User: An exposed tryptophan stands out on one helix of this bacterial aminopeptidase. How does a 65-residue minibinder meet the surface around it?

Target: MHFTLVLKGHIRVAMAKFPYGTKGFHLDTLARLDLWANQLNYGHGTGHGVGFFLNVHEGPQGISPNPAVNQVFESDMITSNEPGLYIEGQYGIRIENLILSKELSDKEGGPFLEFETLTLFPIDLNLVDSKLLDASEKIWLNKYHTEVYDRLSAYLNEDERLWLQSKTFPI

Starting binder: MSEEELLRLELKLFYAQLKEISKKYNKEVREILKEMAEEVYKYAKKHYPDDKILAELYKIIKEEE

Co-folded model of the target and the binder:
Amino acid sequence: MHFTLVLKGHIRVAMAKFPYGTKGFHLDTLARLDLWANQLNYGHGTGHGVGFFLNVHEGPQGISPNPAVNQVFESDMITSNEPGLYIEGQYGIRIENLILSKELSDKEGGPFLEFETLTLFPIDLNLVDSKLLDASEKIWLNKYHTEVYDRLSAYLNEDERLWLQSKTFPI
Amino acid sequence: MSEEELLRLELKLFYAQLKEISKKYNKEVREILKEMAEEVYKYAKKHYPDDKILAELYKIIKEEE
């Protein structure tokens, strides 16, 4: 259950479409909605800018509950999408990909933005409760895993491809 | 699959991702990937000092210089 709630938050950010002027704290709430509905939370920001300068959490932007992180999102920014849940003395969950902001459309109120997921880490399907995912979330996950398999399988031998296939099958 | 084989596979998957991303994106994205590759290289060097994956990771780290 807990892994799937974190995954729902990860997907909600990855699928977000938002107007220019949006800041990280607007998007941070999207990642936490299903955890909050279960009285769960995590003590870090959902994501940080991935900067060229320090290999640290150093973009001017971030997906953070802190309103002092006030850089609006612009196209061509790379940000981590890493919601989590940490149960002291038991386990921790974090689902991380890097996402790229890009312009979606130019409308009267200014352009809209969306994210493209850049990294291709398989999401552990053994931890996913598919009954908790809605149709759009399942579609996203299946498309993501299709992309993971299709782009990475050429680098693998046959046994490794079988392993990857087992981690990326559609649900 | 053994734990060692799984770890090597995970490193190989990381290498494959870096190659796929670097095909499409500009130097800013490549610098971020270089920093990620350096962290993975430190881990792999510590745990698998003679593994061929180290040479592949090193190529990614150095291509942008």
């Amino acid at each position: 259950m807990h892994f799937t709630l974190v995954l729902k938050g990860h997907i909600r950010v990855a699928m977000a479409k938002f107007p220019y002027g949006t800041k990280g704290f607007h998007l941070d709430t999207l990642a936490r909605l299903d955890l909050w509905a279960n009285q769960l939370n995590y003590g870090h920001g959902t994501g940080h800018g991935v900067g060229f300068f320090l290999n640290v959490h150093e973009g001017p932007q971030g997906i953070s509950p802190n309103p002092a992180v006030n850089q609006v999102f612009e196209s061509d920014m790379i940000t981590s999408n890493e919601p989590g849940l940490y149960i002291e003395g038991q386990y921790g969950i974090r689902i991380e990909n890097l996402i790229l902001s890009k312009e979606l459309s130019d409308k009267e109120g200014g352009p809209f933005l969306e994210f493209e997921t850049l990294t291709l880490f398989p999401i552990d399907l053994n931890l996913v409760d598919s009954k908790l995912l809605d149709a759009s979330e399942k579609i996203w996950l299946n498309k993501y895993h299709t992309e993971v398999y299709d782009r990475l399988s050429a680098y693998l031998n046959e046994d490794e491809r079988l392993w990857l296939q087992s981690k990326t099958f559609p649900i | 699959m053994s734990e060692e084989e799984l770890l090597r596979l995970e490193l190989k998957l990381f290498y494959a991702q870096l190659k796929e991303i670097s095909k499409k994106y500009n130097k800013e994205v490549r610098e971020i990937l270089k920093e990620m590759a350096e962290e993975v290289y430190k881990y792999a060097k510590k745990h698998y000092p003679d593994d061929k994956i180290l040479a592949e990771l090193y190529k990614i780290i150095k291509e942008e210089e």

Advisor: The binder's first helix runs from that residue, target Trp163, past the target's Tyr155, Arg151 and Phe121. Its second helix covers the target's Ile78 and Leu98. Every structure and outcome here is computed by a prediction model, not measured.

User: Binder Lys24 sits near another positive charge, target Arg151. What does K24E do?

Advisor: The mutant scores level with the start, which remains the running best. Glu24 forms a salt bridge with Arg151, but an exposed ion pair may gain little over contact with water.

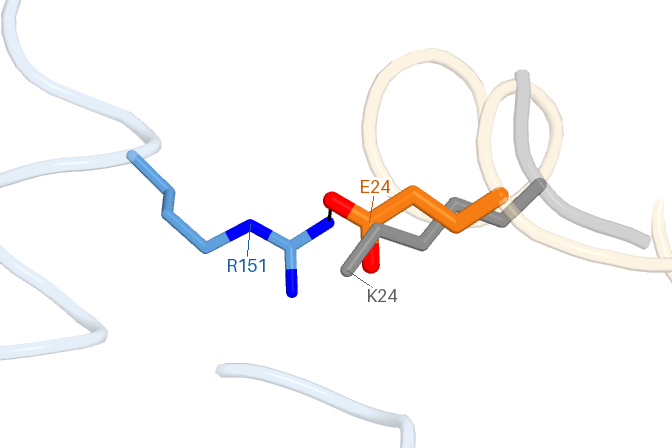
K24E beside target Arg151, with the old side chain gray, the new one orange and target residues blue. Here and below, any dashes link polar atoms that lie close in one sampled model; the text goes by what most predictions agree on, which may be fewer bonds.

User: What about F14R, where the binder's phenylalanine lies against target Phe121?

Advisor: That swap is predicted to stabilize the complex and becomes the running best. Arg14 still touches Phe121, and the binder shifts so that its Leu13 leaves target Leu152 for Phe121, Pro122 and Leu164. Arginine may suit this spot because it can lie along a ring while keeping its charge in water.

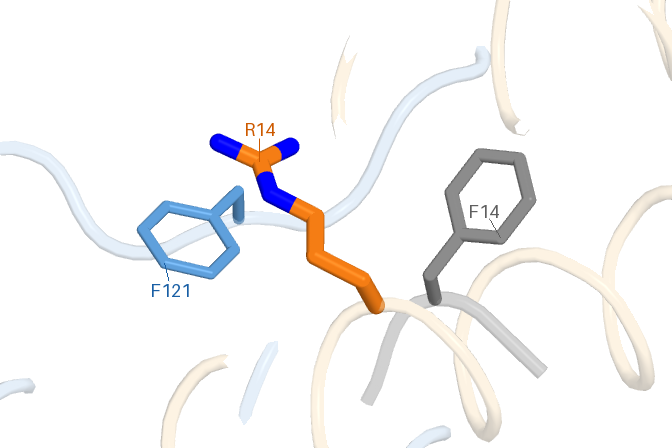
F14R next to target Phe121.

User: How does Q17R+E20L+Y25W+E39K fare? Binder Gln17 hydrogen-bonds to the backbone of target Leu120 and Phe121, and Glu20 bonds to target Arg151 and Tyr155. Binder Tyr25 touches target Ile78 and Leu118, while Glu39 pairs with target Arg94.

Advisor: It scores far below the running best, with no reliable placement of the binder. Leucine cannot make Glu20's polar bonds and lysine could repel Arg94, but no single swap can be blamed.

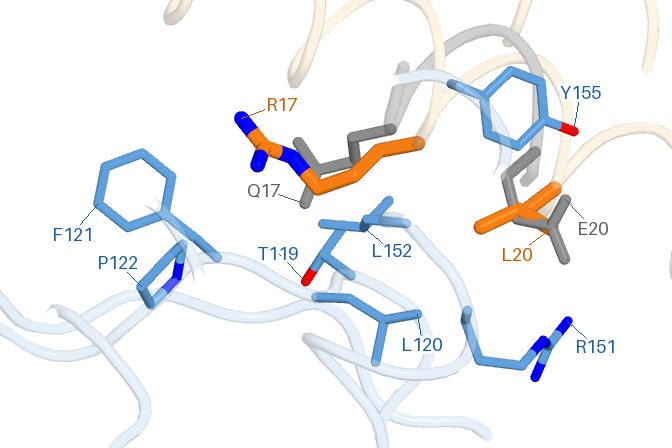
Q17R and E20L near target Leu120, Phe121, Arg151 and Tyr155.

User: And E10M+A16L+Q17Y+Y25F? Binder Glu10 touches target Phe121 and Ala16 touches target Tyr155, with Gln17 and Tyr25 placed as before.

Advisor: A large destabilization is predicted, and the docking is again uncertain. Like the previous mutant, this one enlarges residue 17, so crowding against the target backbone is a possible cause, though both also change residue 25.

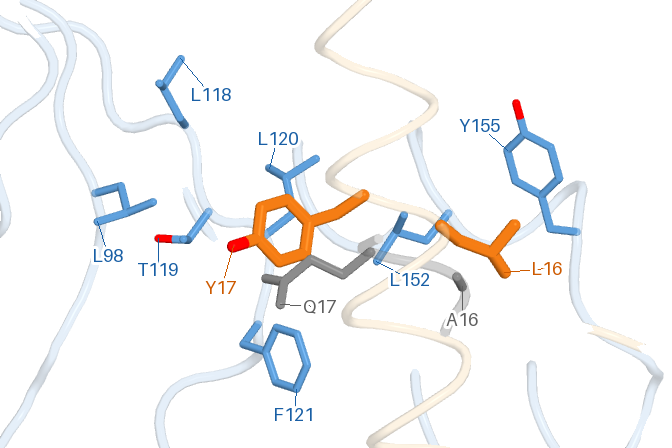
Q17Y and A16L near target Leu120, Phe121 and Tyr155.

User: What happens with Q17S alone, shortening the side chain that bonds to the backbone of target Leu120 and Phe121?

Advisor: The mutant scores below the running best. Ser17 keeps the Leu120 bond and touches target Leu152, but loses the Phe121 bond. The binder also shifts, taking its Ile32 and Met36 off target Leu98 and Glu96. Either loss could matter.

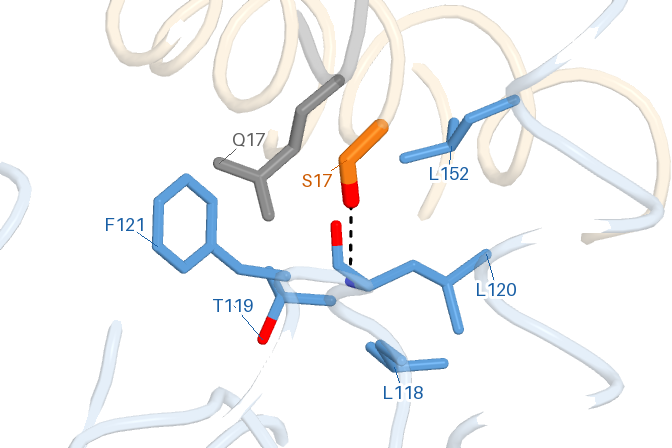
Q17S by target Thr119, Leu120, Phe121 and Leu152.

User: On the second helix, binder Ile32 rests on target Val50 and Leu98. What does I32Y do?

Advisor: It is predicted to destabilize the complex. Tyr32 keeps both neighbors, reaches target His48 and hydrogen-bonds to target Glu96. The added contacts don't explain the drop, though burying polar groups beside a bulky ring may carry a cost.

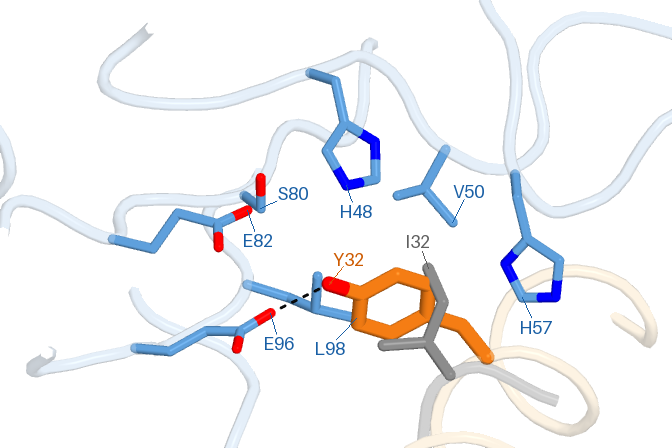
I32Y among target His48, Val50, Glu96 and Leu98.

User: Binder Glu28 lies against target Gly51. How does E28S compare?

Advisor: It falls far below the running best and has no dependable binding position. The lost glycine contact hardly accounts for so much. Serine favors helices less than glutamate does, so the start of the second helix may suffer.

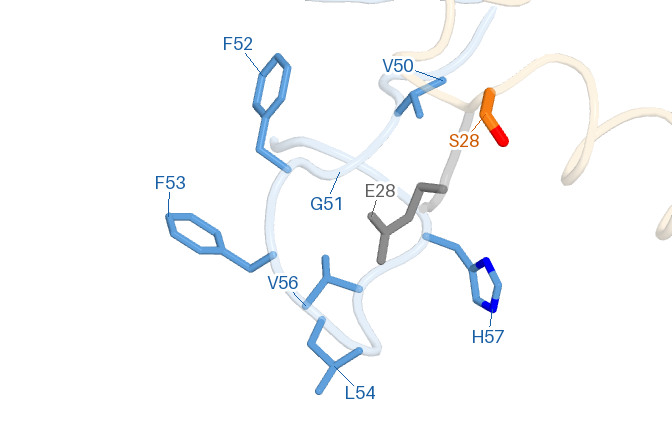
E28S, laid onto the earlier design's pose, near target Val50, Gly51 and Phe52.

User: Consider R14Y+I21T+M36E+E64I. Binder Arg14 touches target Phe121, Ile21 touches target Thr119 and Leu120, and Met36 touches target Glu96. Binder Glu64 has no lasting partner.

Advisor: Together they score below the running best. Tyr14 stays on Phe121, Thr21 moves to target Leu118, Glu36 only grazes target Leu98, and Ile64 remains uninvolved. Binder Leu13 also slips off Phe121 and Pro122. Less hydrophobic surface at 21 and an acid near Glu96 are both plausible costs.

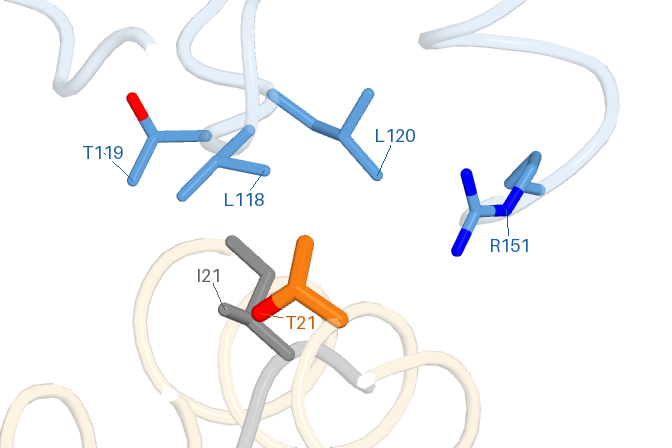
I21T near target Leu118, Thr119 and Leu120.

User: Binder Lys12 forms a salt bridge with target Glu160. What about K12E?

Advisor: The swap is predicted to destabilize the complex severely, leaving no trustworthy pose. It trades an attraction for a likely repulsion, in a patch that also holds target Asp159.

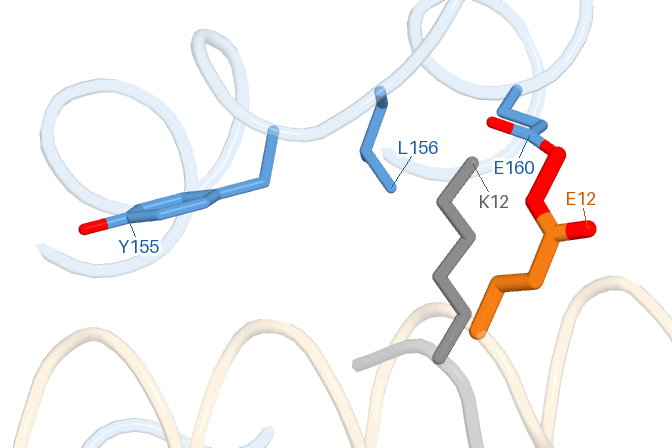
K12E near target Tyr155, Leu156 and Glu160.

User: What comes of E10Q+K19I+K24E? Binder Glu10 touches target Phe121, Lys19 touches target Tyr155, and Lys24 now has no regular partner.

Advisor: This mutant scores above the running best and replaces it. Gln10 stays on Phe121, Ile19 leaves Tyr155, and Glu24 pairs with target Arg151. A shift brings binder Leu13 and Gln17 onto target Leu152, while Gln17 loses its Phe121 bond. A neutral amide may sit more comfortably on the ring, but the credit is shared, and K24E alone made no difference earlier.

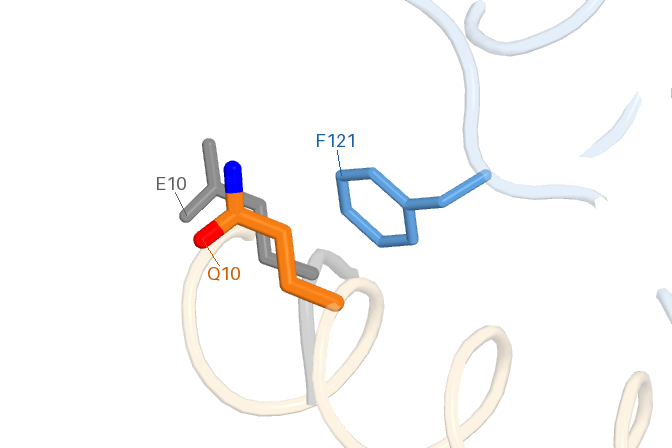
E10Q against target Phe121.

User: How about L7A+Q17S+I32V+M36R? Binder Leu7 has no steady target contact, and Gln17 bonds to target Leu120. Binder Ile32 touches target Gly51 and Ile78, and Met36 touches target Leu98.

Advisor: The combination is predicted to stabilize the complex, and all four swaps are carried forward. Ala7 stays out of the interface, Ser17 keeps the backbone bond, and Val32 and Arg36 retain their predecessors' partners. Binder Leu33 now reaches target Leu118. Q17S may cost less here because the Phe121 bond is already gone, or the other swaps may outweigh it.

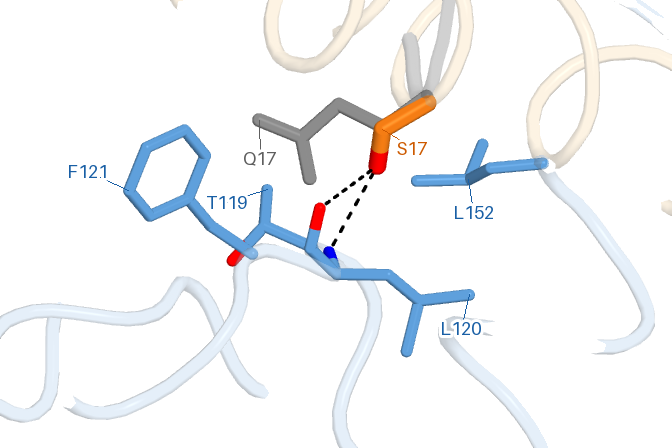
Q17S near target Leu120 and Leu152.

User: Take E24I+L33K+R36E. Binder Glu24 pairs with target Arg151, Leu33 touches target Leu118, and Arg36 touches target Leu98.

Advisor: It scores far below the running best. None of the new side chains holds a target contact. A salt bridge disappears and hydrophobic packing gives way to charges, including an acid near target Glu96, so several causes may add up.

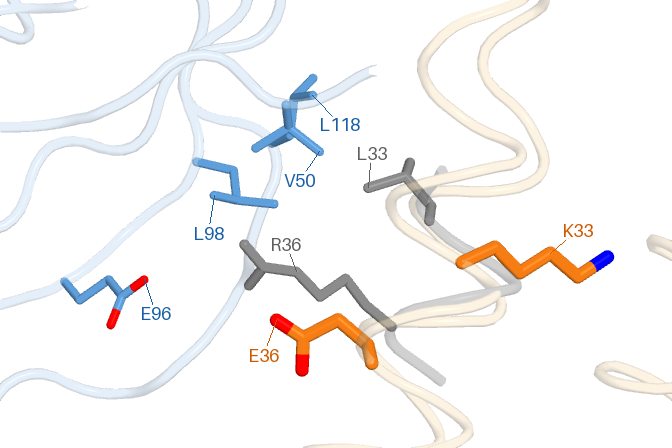
R36E and L33K near target Glu96, Leu98 and Leu118.

User: What does R14Q do where the binder's arginine lies on target Phe121?

Advisor: The prediction is a less stable complex. Gln14 still touches the ring, so contact alone seems insufficient. Arginine outscores both phenylalanine and glutamine in single swaps here, which suggests that its positive charge or its reach helps.

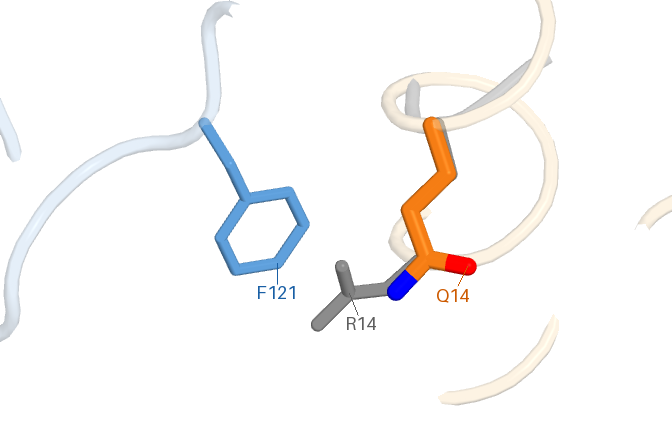
R14Q beside target Phe121.

User: And R36M, restoring the binder's original residue against target Leu98?

Advisor: Methionine scores below arginine, so Arg36 stays. Met36 touches Leu98 too, but binder Leu33 loses target Leu118. Arginine may support that neighboring packing, and its charge may suit nearby target Glu96, although no salt bridge appears.

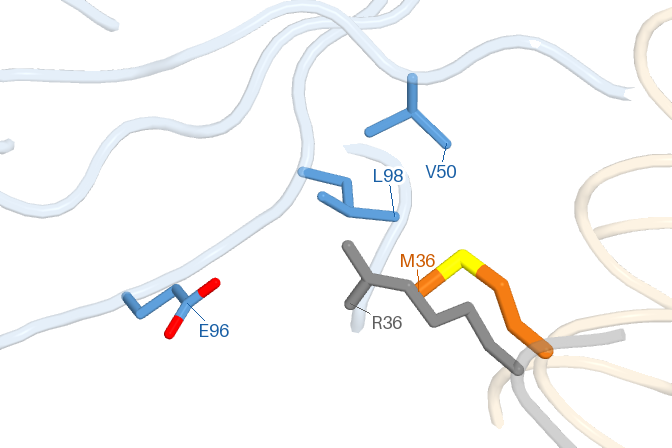
R36M near target Val50, Glu96 and Leu98.

User: What follows from E24Q+V32N+L33I? Binder Glu24 pairs with target Arg151, Val32 touches target Gly51 and Ile78, and Leu33 touches target Leu118.

Advisor: These swaps are predicted to destabilize the complex greatly. Gln24 keeps only a hydrogen bond to Arg151, Asn32 moves to target Phe52, and Ile33 loses contact. Binder Ile21 also leaves target Leu120. Poorer hydrophobic packing is a likely contributor, though no swap is isolated.

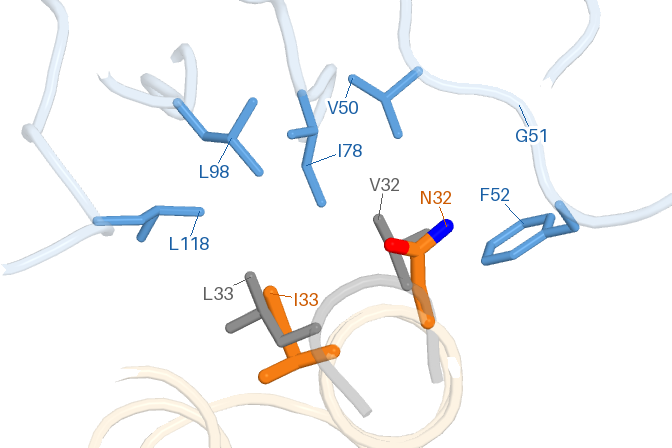
V32N and L33I near target Gly51, Phe52, Ile78 and Leu118.

User: How does L9F+Q10L+E20W do? Binder Leu9 touches target Glu160 and Trp163, Gln10 touches target Phe121, and Glu20 bonds to target Arg151 and Tyr155.

Advisor: It lands far below the running best. Phe9 keeps the same partners, Leu10 adds Trp163, and Trp20 lies on the target's Leu152, Tyr155 and Leu156. However, Glu20's polar bonds vanish, and binder Leu13 loses Leu152 and Trp163. The extra bulk may displace better-fitting contacts.

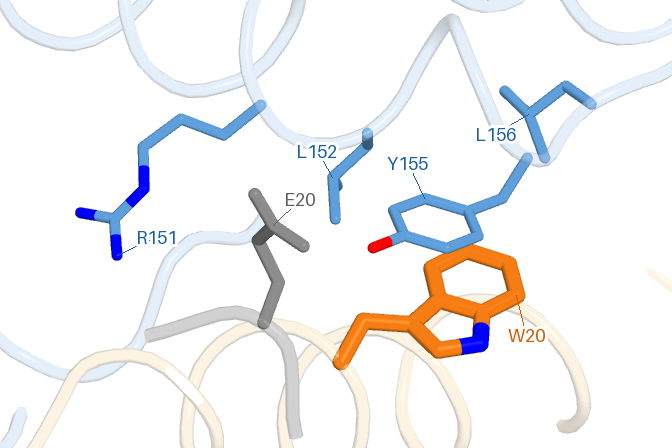
E20W among target Arg151, Leu152, Tyr155 and Leu156.

User: In the binder's loop, Tyr25 rests on target Leu100 and Leu118 and hydrogen-bonds to target Glu116. What does Y25K do?

Advisor: It is predicted to stabilize the complex and becomes the running best. Lys25 gives up the leucine contacts and forms a salt bridge with Glu116. Binder Lys23 gains a hydrogen bond to target Tyr155, while Glu24 comes near the like charge of Glu116. Charge pairing seems to suit this edge better than a ring does.

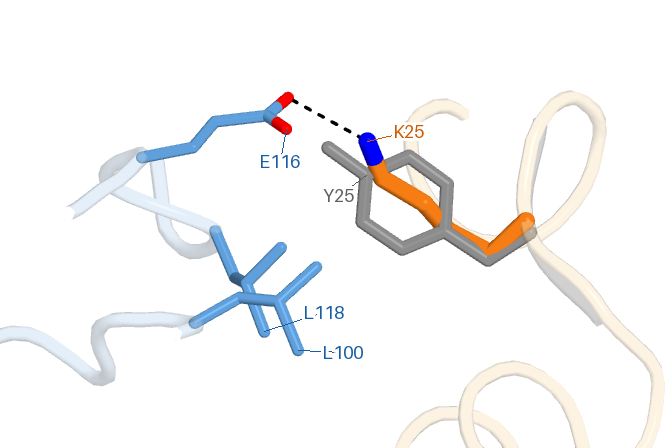
Y25K near target Leu100, Glu116 and Leu118.

User: Which design comes out best overall?

Advisor: That last mutant, L7A+E10Q+F14R+Q17S+K19I+K24E+Y25K+I32V+M36R relative to the start. It scores far above the starting binder, with a confidently predicted interface.

Final binder: MSEEELARLQLKLRYASLIEISKEKNKEVREVLKERAEEVYKYAKKHYPDDKILAELYKIIKEEE

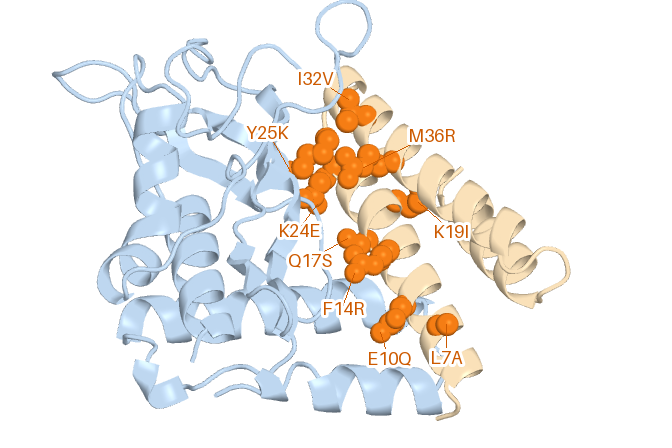
The final complex, with the target pale blue, the binder pale orange and changed side chains as orange spheres.

User: So what does this target want from a binder?

Advisor: The predictions favor aliphatic packing bordered by matched charges. On the first helix, binder Leu6 and Leu9 cover target Trp163, Leu13 sits among the target's Phe121, Leu152, Leu156 and Leu164, and Ile21 meets target Leu118 and Leu120. On the second, binder Val29, Val32 and Leu33 cover target Ile78, Gly51 and Leu118. Binder position 17 takes a modest polar side chain that bonds to the backbone of target Leu120.

Single swaps support positive residues at binder positions 12, facing target Glu160; 14, on Phe121; 25, facing Glu116; and 36, on Leu98. They also favor glutamate over serine at 28. Binder Glu20 and Glu24 both pair with target Arg151, though the evidence for them comes from combined swaps, and Glu24 alone brings no gain.

The predictions disfavor an acid at 12 and tyrosine at 32. Less certainly, they argue against bulk at 17, hydrophobic residues at 20, an acid at 36 and loss of leucine at 33.